Student: The target is phosphoglycerate mutase from Coriobacteriales.

Target sequence: MTKHLYLMRHAVTVFNERKKIQGWCDSPLSPYGEAQAKRVADMLDERGIQFDHAYCSTSSRTAQTLMLATRNNLPFERLDELREYGFGLLEGESTRLAPPVPFGAALVQYGGESTYQVTRRMVTALTRIMDKPDHQNVLAVSHGSSSLAFYDAFLANSKIKLALPDGSDKAAIAMPGNASIIHYSYEDGQFSAQEVLEPDFSDLDELHLNEKTIHPRWLYEHL

Starting binder: SDDDDLQDGGLTPEEAAAKMDRLLQRMIKAHGEGDERKALNTFVMAAVLFKKNPSLDAEEVVERAKEIAEERGVDAAHLLEGFAEMLEAFQQ

Predicted complex (target, then binder):
Amino acid sequence: MTKHLYLMRHAVTVFNERKKIQGWCDSPLSPYGEAQAKRVADMLDERGIQFDHAYCSTSSRTAQTLMLATRNNLPFERLDELREYGFGLLEGESTRLAPPVPFGAALVQYGGESTYQVTRRMVTALTRIMDKPDHQNVLAVSHGSSSLAFYDAFLANSKIKLALPDGSDKAAIAMPGNASIIHYSYEDGQFSAQEVLEPDFSDLDELHLNEKTIHPRWLYEHL
Amino acid sequence: SDDDDLQDGGLTPEEAAAKMDRLLQRMIKAHGEGDERKALNTFVMAAVLFKKNPSLDAEEVVERAKEIAEERGVDAAHLLEGFAEMLEAFQQ
């Protein structure tokens, strides 16, 4: 019987807004990110999508996203296996220092994870989850690069083609952003990406952190 | 054929072993060429084949992958470590 996995990338965080590397380190959802996750809840209702089980990583940003996207109405489990790549000594540095995806082994020199370690833990965890009885429609909230590694793992089965971050596959759908969901069908060890579910967030742009939204009163008093 | 590459269950032990060898060759070749997306996809195809075919032995499969990497002159240490860990996880 065909089962369904909805693999969601967490909503925008403060570190996303500030362009800081965010693997195992963490930051809260930004006001924009909170609004995104609430918009996802509305989309799921409009599409009639309901989950019987939910999972996220052990990073708070995925739990915060899950709670908002499900209106805090669904119990969930936190799993280390669903975390983003560990970036080691690069954690918290400018995103300009990140190597391009797929990372291969490039992060290992910094104490981070290789693509093979992340692929192994993402695939084995999601396979174990989907093999459980009574798991017919599952929500899992993970991260950007970890979700790309999982998508690449089952690329041959995919009904959709996501672009590489460098734009080398121009016929592909652009890599979906924060708070997007990739819907996979699952059967007997095989995941097949079916579609991307992503609300329109364009009316939320005023919620992004910028100079006007991050100038607390004390900064103005000391200028 | 491409259909043979996608079939991963209901195989005889000989068919499973032959298909595993083809996937391991493809995995190591792609990695050596820097095609990491193809290497990752083939890595997982091989692991799923293993999960579905009890006749395949994890230690023999990993040793064969190491032999292929040596024969091709490909530095695959991180790939092979991750592959071995995935097969171990799929055993239980």
């Amino acid at each position: 019987m065909t089962k369904h996995l909805y693999l969601m990338r967490h909503a925008v965080t403060v570190f996303n807004e500030r362009k800081k590397i965010q693997g195992w380190c963490d930051s809260p959802l930004s006001p924009y990110g909170e609004a995104q996750a609430k918009r996802v809840a509305d989309m799921l209702d409009e599409r009639g999508i309901q989950f019987d089980h939910a999972y996220c990583s052990t990073s708070s940003r995925t739990a915060q996203t899950l709670m908002l996207a499900t209106r805090n109405n669904l119990p969930f489990e936190r799993l280390d296996e669903l975390r983003e790549y560990g970036f080691g000594l690069l954690e918290g540095e400018s995103t300009r220092l990140a190597p391009p995806v797929p990372f291969g082994a490039a992060l290992v020199q910094y104490g981070g994870e290789s693509t093979y370690q992340v692929t192994r833990r993402m695939v084995t965890a999601l396979t174990r989850i989907m093999d459980k009885p009574d798991h017919q429609n599952v929500l899992a909230v993970s991260h950007g690069s970890s979700s790309l590694a999982f998508y690449d793992a089952f690329l041959a089965n995919s009904k959709i083609k996501l672009a590489l971050p460098d734009g080398s596959d121009k016929a592909a759908i652009a890599m979906p952003g924060n708070a997007s969901i990739i819907h996979y069908s699952y059967e007997d060890g095989q995941f097949s990406a079916q579609e991307v579910l992503e609300p329109d967030f364009s009316d939320l742009d005023e919620l992004h952190l910028n100079e006007k939204t991050i100038h607390p009163r004390w900064l103005y008093e000391h200028l | 054929s491409d259909d043979d590459d996608l079939q991963d269950g209901g195989l005889t032990p000989e068919e499973a072993a032959a298909k595993m060898d083809r996937l391991l060759q493809r995995m190591i070749k792609a990695h050596g060429e820097g095609d990491e997306r193809k290497a990752l996809n083939t890595f997982v195809m091989a692991a799923v084949l293993f999960k579905k075919n009890p006749s395949l032995d994890a230690e023999e499969v990993v040793e064969r992958a190491k032999e292929i990497a040596e024969e091709r002159g490909v530095d695959a240490a991180h790939l092979l470590e991750g592959f071995a860990e995935m097969l171990e996880a799929f055993q239980q």

Tutor: Every structure and outcome here is a model's prediction, not a laboratory measurement.

Student: The first round is V48A, in the binder's third helix, where valine grazes the target's G189 and Q190. What happens?

Tutor: Predicted affinity decreases, so the starting design remains the incumbent. Alanine only brushes Q190, and binder D8, V44 and K52 each lose a contact. Valine may help seat this region.

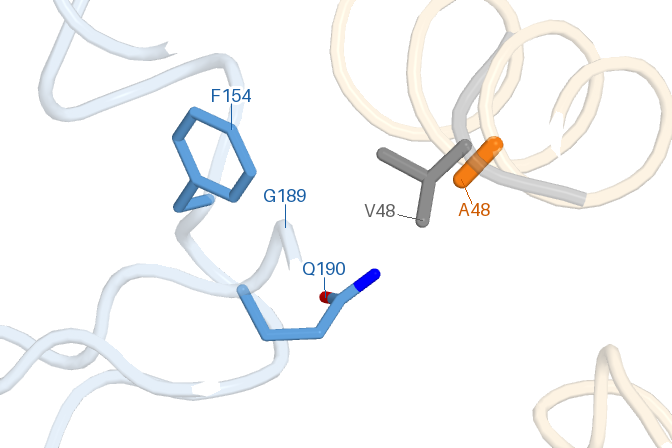
V48A near target F154, G189 and Q190, with the old side chain gray, the new one orange and target residues blue. Throughout, dashed lines are the polar contacts of just the one model drawn; the text goes by what most predictions agree on, which may be fewer bonds.

Student: What about D8L? This loop aspartate hydrogen-bonds to target Q190.

Tutor: The variant is predicted to bind more tightly and becomes the incumbent. Leucine gives up the hydrogen bond and merely skims Q190, so the contacts don't explain the gain.

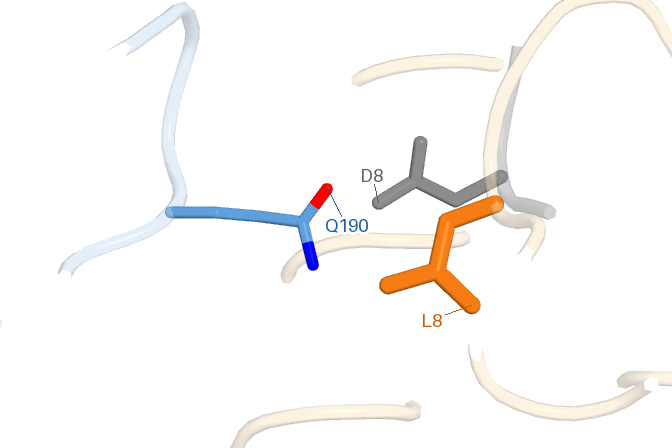
D8L beside target Q190.

Student: In helix 5, F90 rests against target T124. How does F90D fare?

Tutor: It is a poorer predicted binder, so F90 stays. Aspartate finds no lasting partner, and binder M86 and A89 also lose touch with T124. The ring probably helps hold the two helices together.

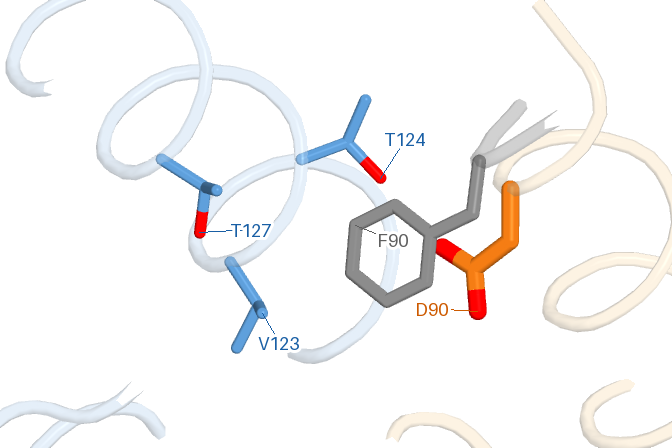
F90D with target V123, T124 and T127.

Student: This round pairs V48T with K52I in helix 3. V48 lies against target G189, while K52 forms a salt bridge with target D188 and hydrogen-bonds to its backbone.

Tutor: By the model, that variant is less likely to bind, and neither change is kept. Threonine grazes target Q190, and isoleucine has no stable contact. Losing the charge pair is a plausible cause, but the two effects can't be separated.

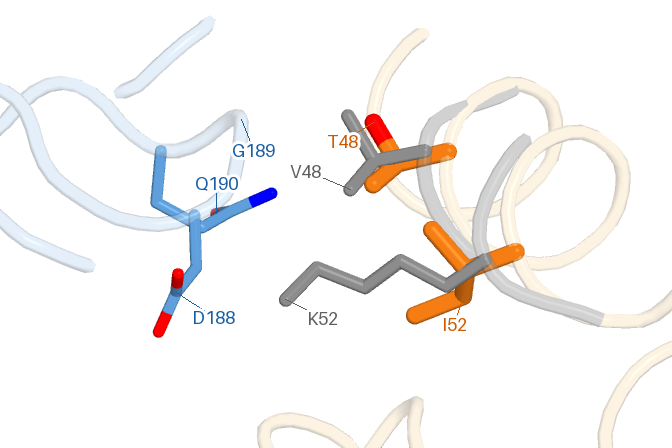
V48T and K52I with target D188, G189 and Q190.

Student: And R37E? This helix 3 arginine lies against target L155 and L164 and makes a salt bridge to target D152.

Tutor: Predicted affinity decreases, and arginine stays. Glutamate still reaches L155 but puts a negative charge beside D152, probably turning attraction into repulsion.

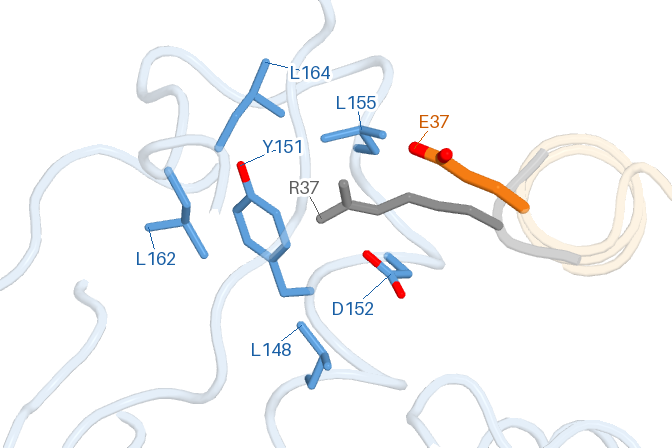
R37E among target D152, L155 and L164.

Student: A turn along that helix, L40 touches target T115, Y116 and T119. What does L40V do?

Tutor: It gives a better predicted binder, our new incumbent. Valine keeps T119 and trades the other two for target D152 and A153. The shorter side chain seems to fit more comfortably between these target helices.

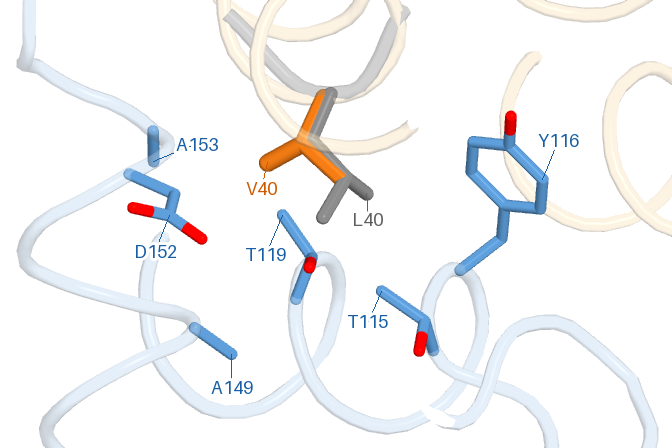
L40V with target T115, Y116, T119, D152 and A153.

Student: M45, also in helix 3, only brushes target A156. What about M45W?

Tutor: The design is predicted to bind more weakly, so methionine remains. Tryptophan reaches target N157, but binder V40 exchanges target D152 and A153 for Y116. The bulky ring may nudge the helix out of its seat.

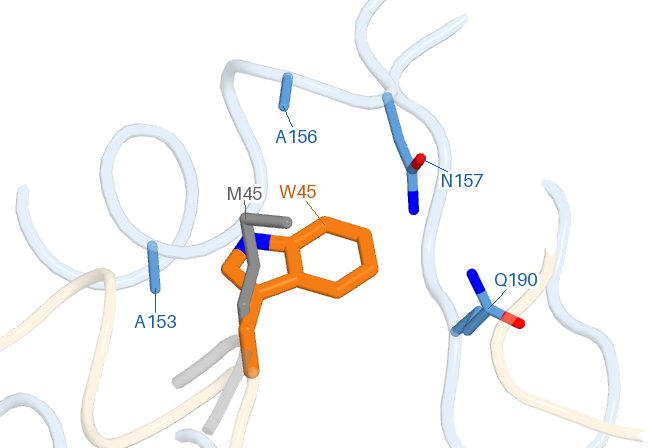
M45W near target A153, A156 and N157.

Student: Next is R37I. In the incumbent, arginine pairs with target D152, touches target L164 and hydrogen-bonds to the target backbone at L162.

Tutor: That is a poorer predicted binder and is set aside. Isoleucine meets target P102 and D152, but nonpolar contact apparently cannot replace the salt bridge and hydrogen bond.

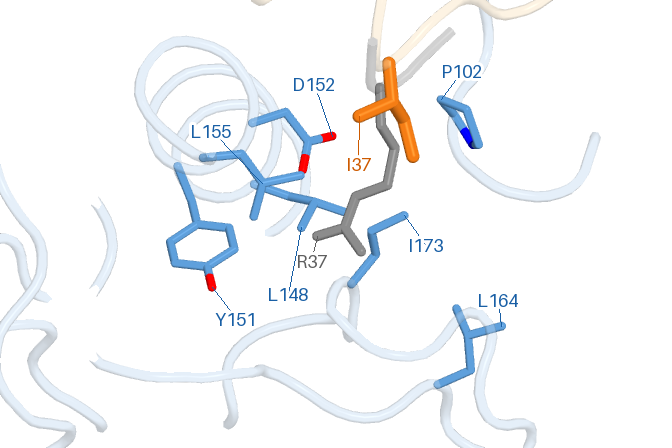
R37I with target P102, D152 and L164.

Student: How about Q7D, at a loop position with no lasting target contact?

Tutor: Predicted affinity is essentially unchanged, and the incumbent stands. Aspartate finds no partner either, which probably explains the indifference.

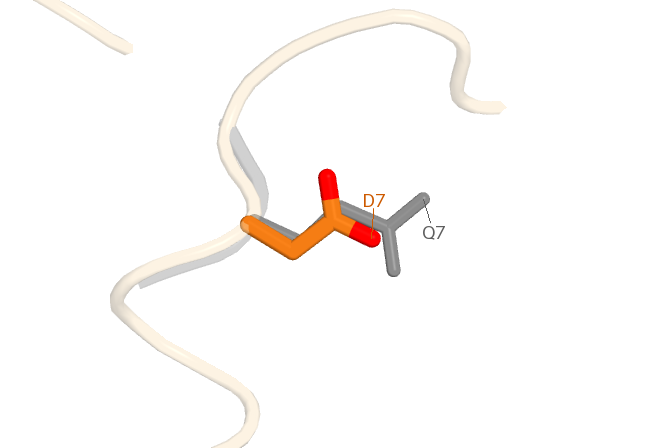
Q7D, with no target residue near enough to show.

Student: H78, in helix 5, leans on target V108. Does H78E matter?

Tutor: By the model, it is about as likely to bind, so histidine stays. Glutamate hydrogen-bonds to target S114 instead, perhaps an even trade.

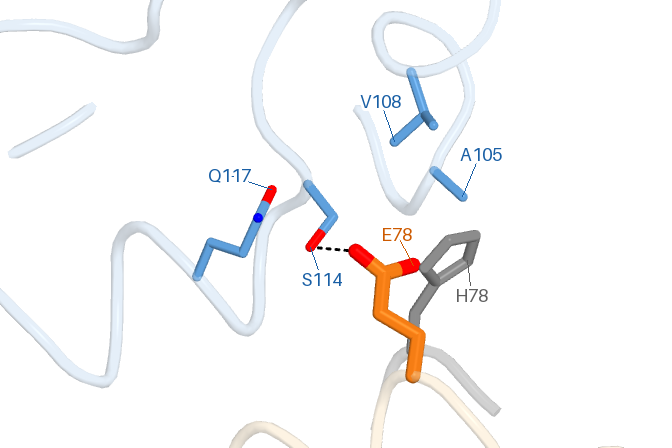
H78E with target A105, V108, S114 and Q117.

Student: What of V40F? The valine sits against target T119, D152 and A153.

Tutor: Predicted affinity decreases sharply, and valine is retained. Phenylalanine contacts target T115 and Y116 instead, while binder H31, E36 and F43 each lose a contact. With valine ahead of leucine and phenylalanine far behind valine, space here looks limited.

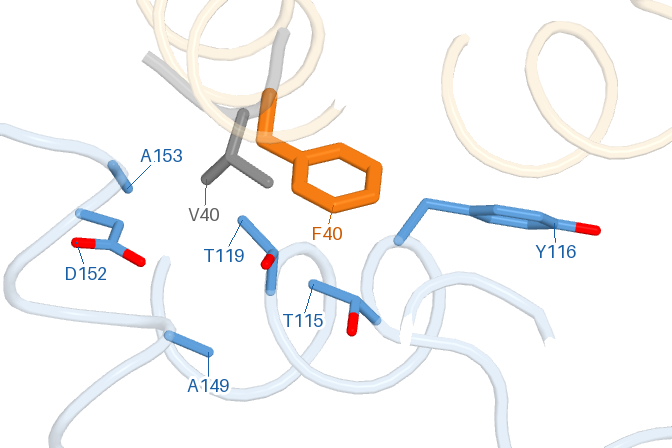
V40F among target T115, Y116, T119, D152 and A153.

Student: Now R37K comes with K51L, both in helix 3. R37 engages target D152, L162 and L164, and K51 forms a salt bridge with target D131.

Tutor: This variant is predicted to bind far more weakly, and both changes are dropped. Lysine preserves the bridge to D152 but loses L162 and L164, while leucine has no steady partner. Arginine's longer, forked side chain may matter, as may the D131 bridge, but this round isolates neither.

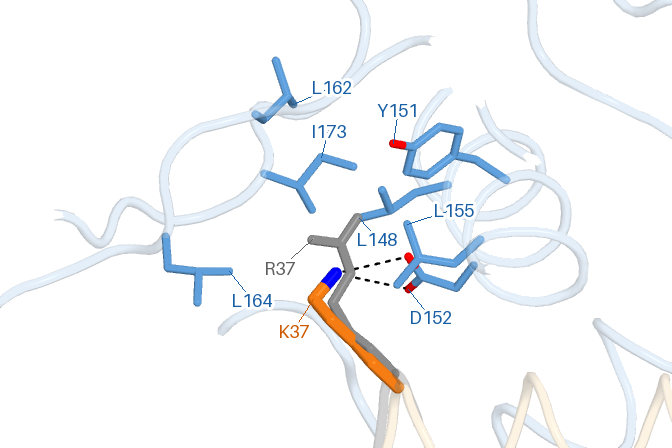
R37K with target D152, L162 and L164.

Student: In helix 5, A89 touches target T124. What happens with A89D?

Tutor: Predicted affinity increases, making this the incumbent. Aspartate stays against T124, adds a hydrogen bond to it and forms a salt bridge with target R120. A carboxylate likely suits this spot because it can serve both a hydroxyl and a positive charge.

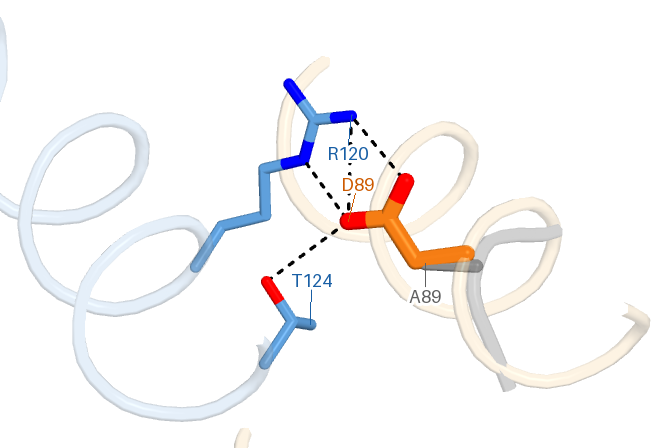
A89D beside target R120 and T124.

Student: Then R37Y with M86W? The arginine engages target D152, L155, L162 and L164, and M86, in helix 5, lies along target R120, V123 and T124.

Tutor: Together they make a much poorer predicted binder, so the incumbent holds. Tyrosine touches target P102, D152 and L164 without the salt bridge or backbone hydrogen bond, and tryptophan loses T124. Missing polar bonds, added bulk or both could be responsible.

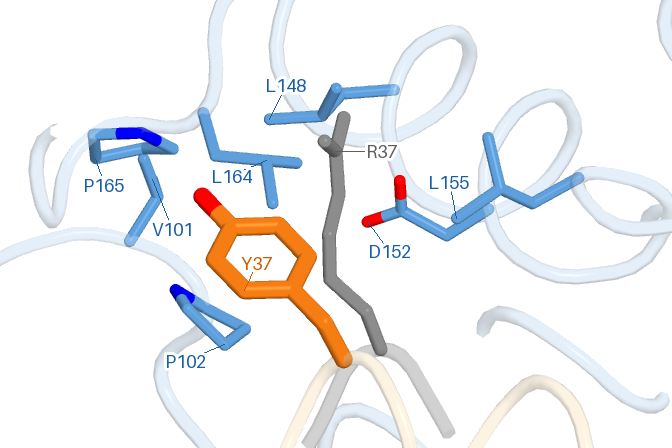
R37Y with target P102, D152, L155 and L164.

Student: V44, in helix 3, nestles among target V123, A153 and F154. How does V44D do?

Tutor: By the model, it is far less likely to bind, and valine stays. No reliable bound arrangement emerges, so new contacts can't be described. Burying a charge in that hydrophobic patch is probably very costly.

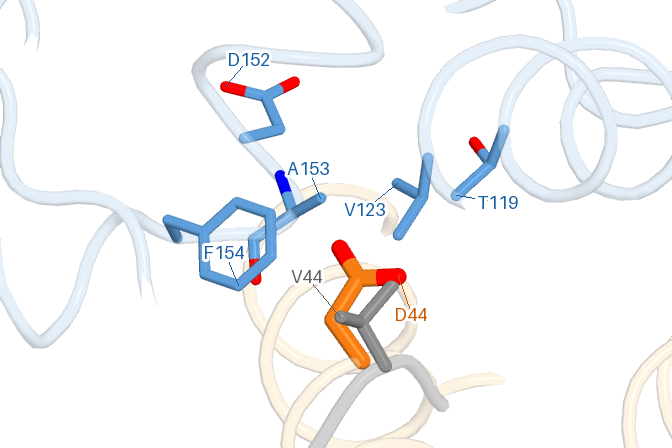
V44D overlaid on the earlier design's pose, with target V123, A153 and F154.

Student: What about G82V with M86L, both in helix 5? Glycine scarcely reaches target R120, and methionine contacts target R120, V123 and T124.

Tutor: The variant is predicted to bind more tightly, and both changes join the incumbent. Valine lies against target Y116, Q117 and R120, while leucine keeps only R120. Valine may fill a gap left by glycine, though neither change can be credited alone.

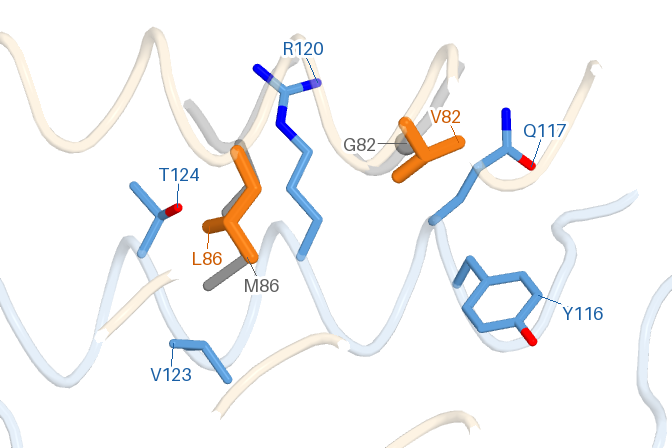
G82V and M86L with target Y116, Q117, R120, V123 and T124.

Student: Which design comes out best overall?

Tutor: That one, carrying D8L, L40V, G82V, M86L and A89D. It is a far better predicted binder than the start, and its interface is modelled with confidence.

Final sequence: SDDDDLQLGGLTPEEAAAKMDRLLQRMIKAHGEGDERKAVNTFVMAAVLFKKNPSLDAEEVVERAKEIAEERGVDAAHLLEVFAELLEDFQQ

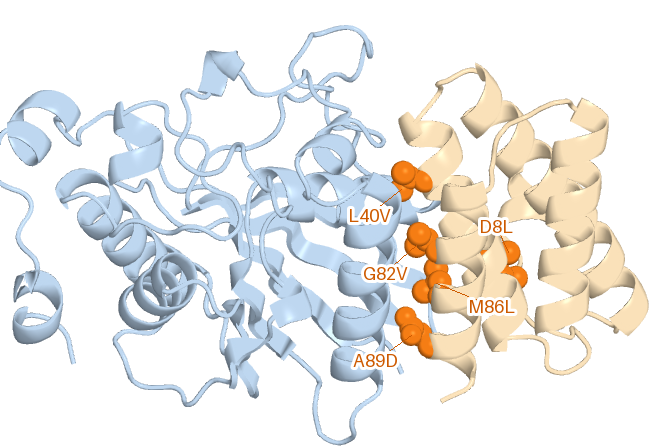
The final complex, with the target pale blue, the binder pale orange and side chains that differ from the start as orange spheres.

Student: So what does this target want from a binder?

Tutor: The predictions favor compact hydrophobic residues flanked by matched charges, mostly on binder helices 3 and 5. In helix 3, V40 fits against target T119, D152 and A153, and V44 covers target V123, A153 and F154. Position 37 favors arginine, which reaches both target D152 and the L162 backbone. Binder K51 and K52 pair with target D131 and D188 and look worth keeping, though neither is changed alone.

In helix 5, the predictions favor aspartate at 89, facing target R120 and T124, and phenylalanine at 90, against target T127. They also favor V82 and L86 as a pair, and leucine at loop position 8, the latter for unclear reasons. Binder positions 7 and 78 tolerate an acidic residue without gain.

Above all, they argue against aspartate at binder position 44 and a large ring at 40. They also disfavor replacing R37, enlarging M45 to tryptophan, trimming V48 to alanine and trading F90 for aspartate.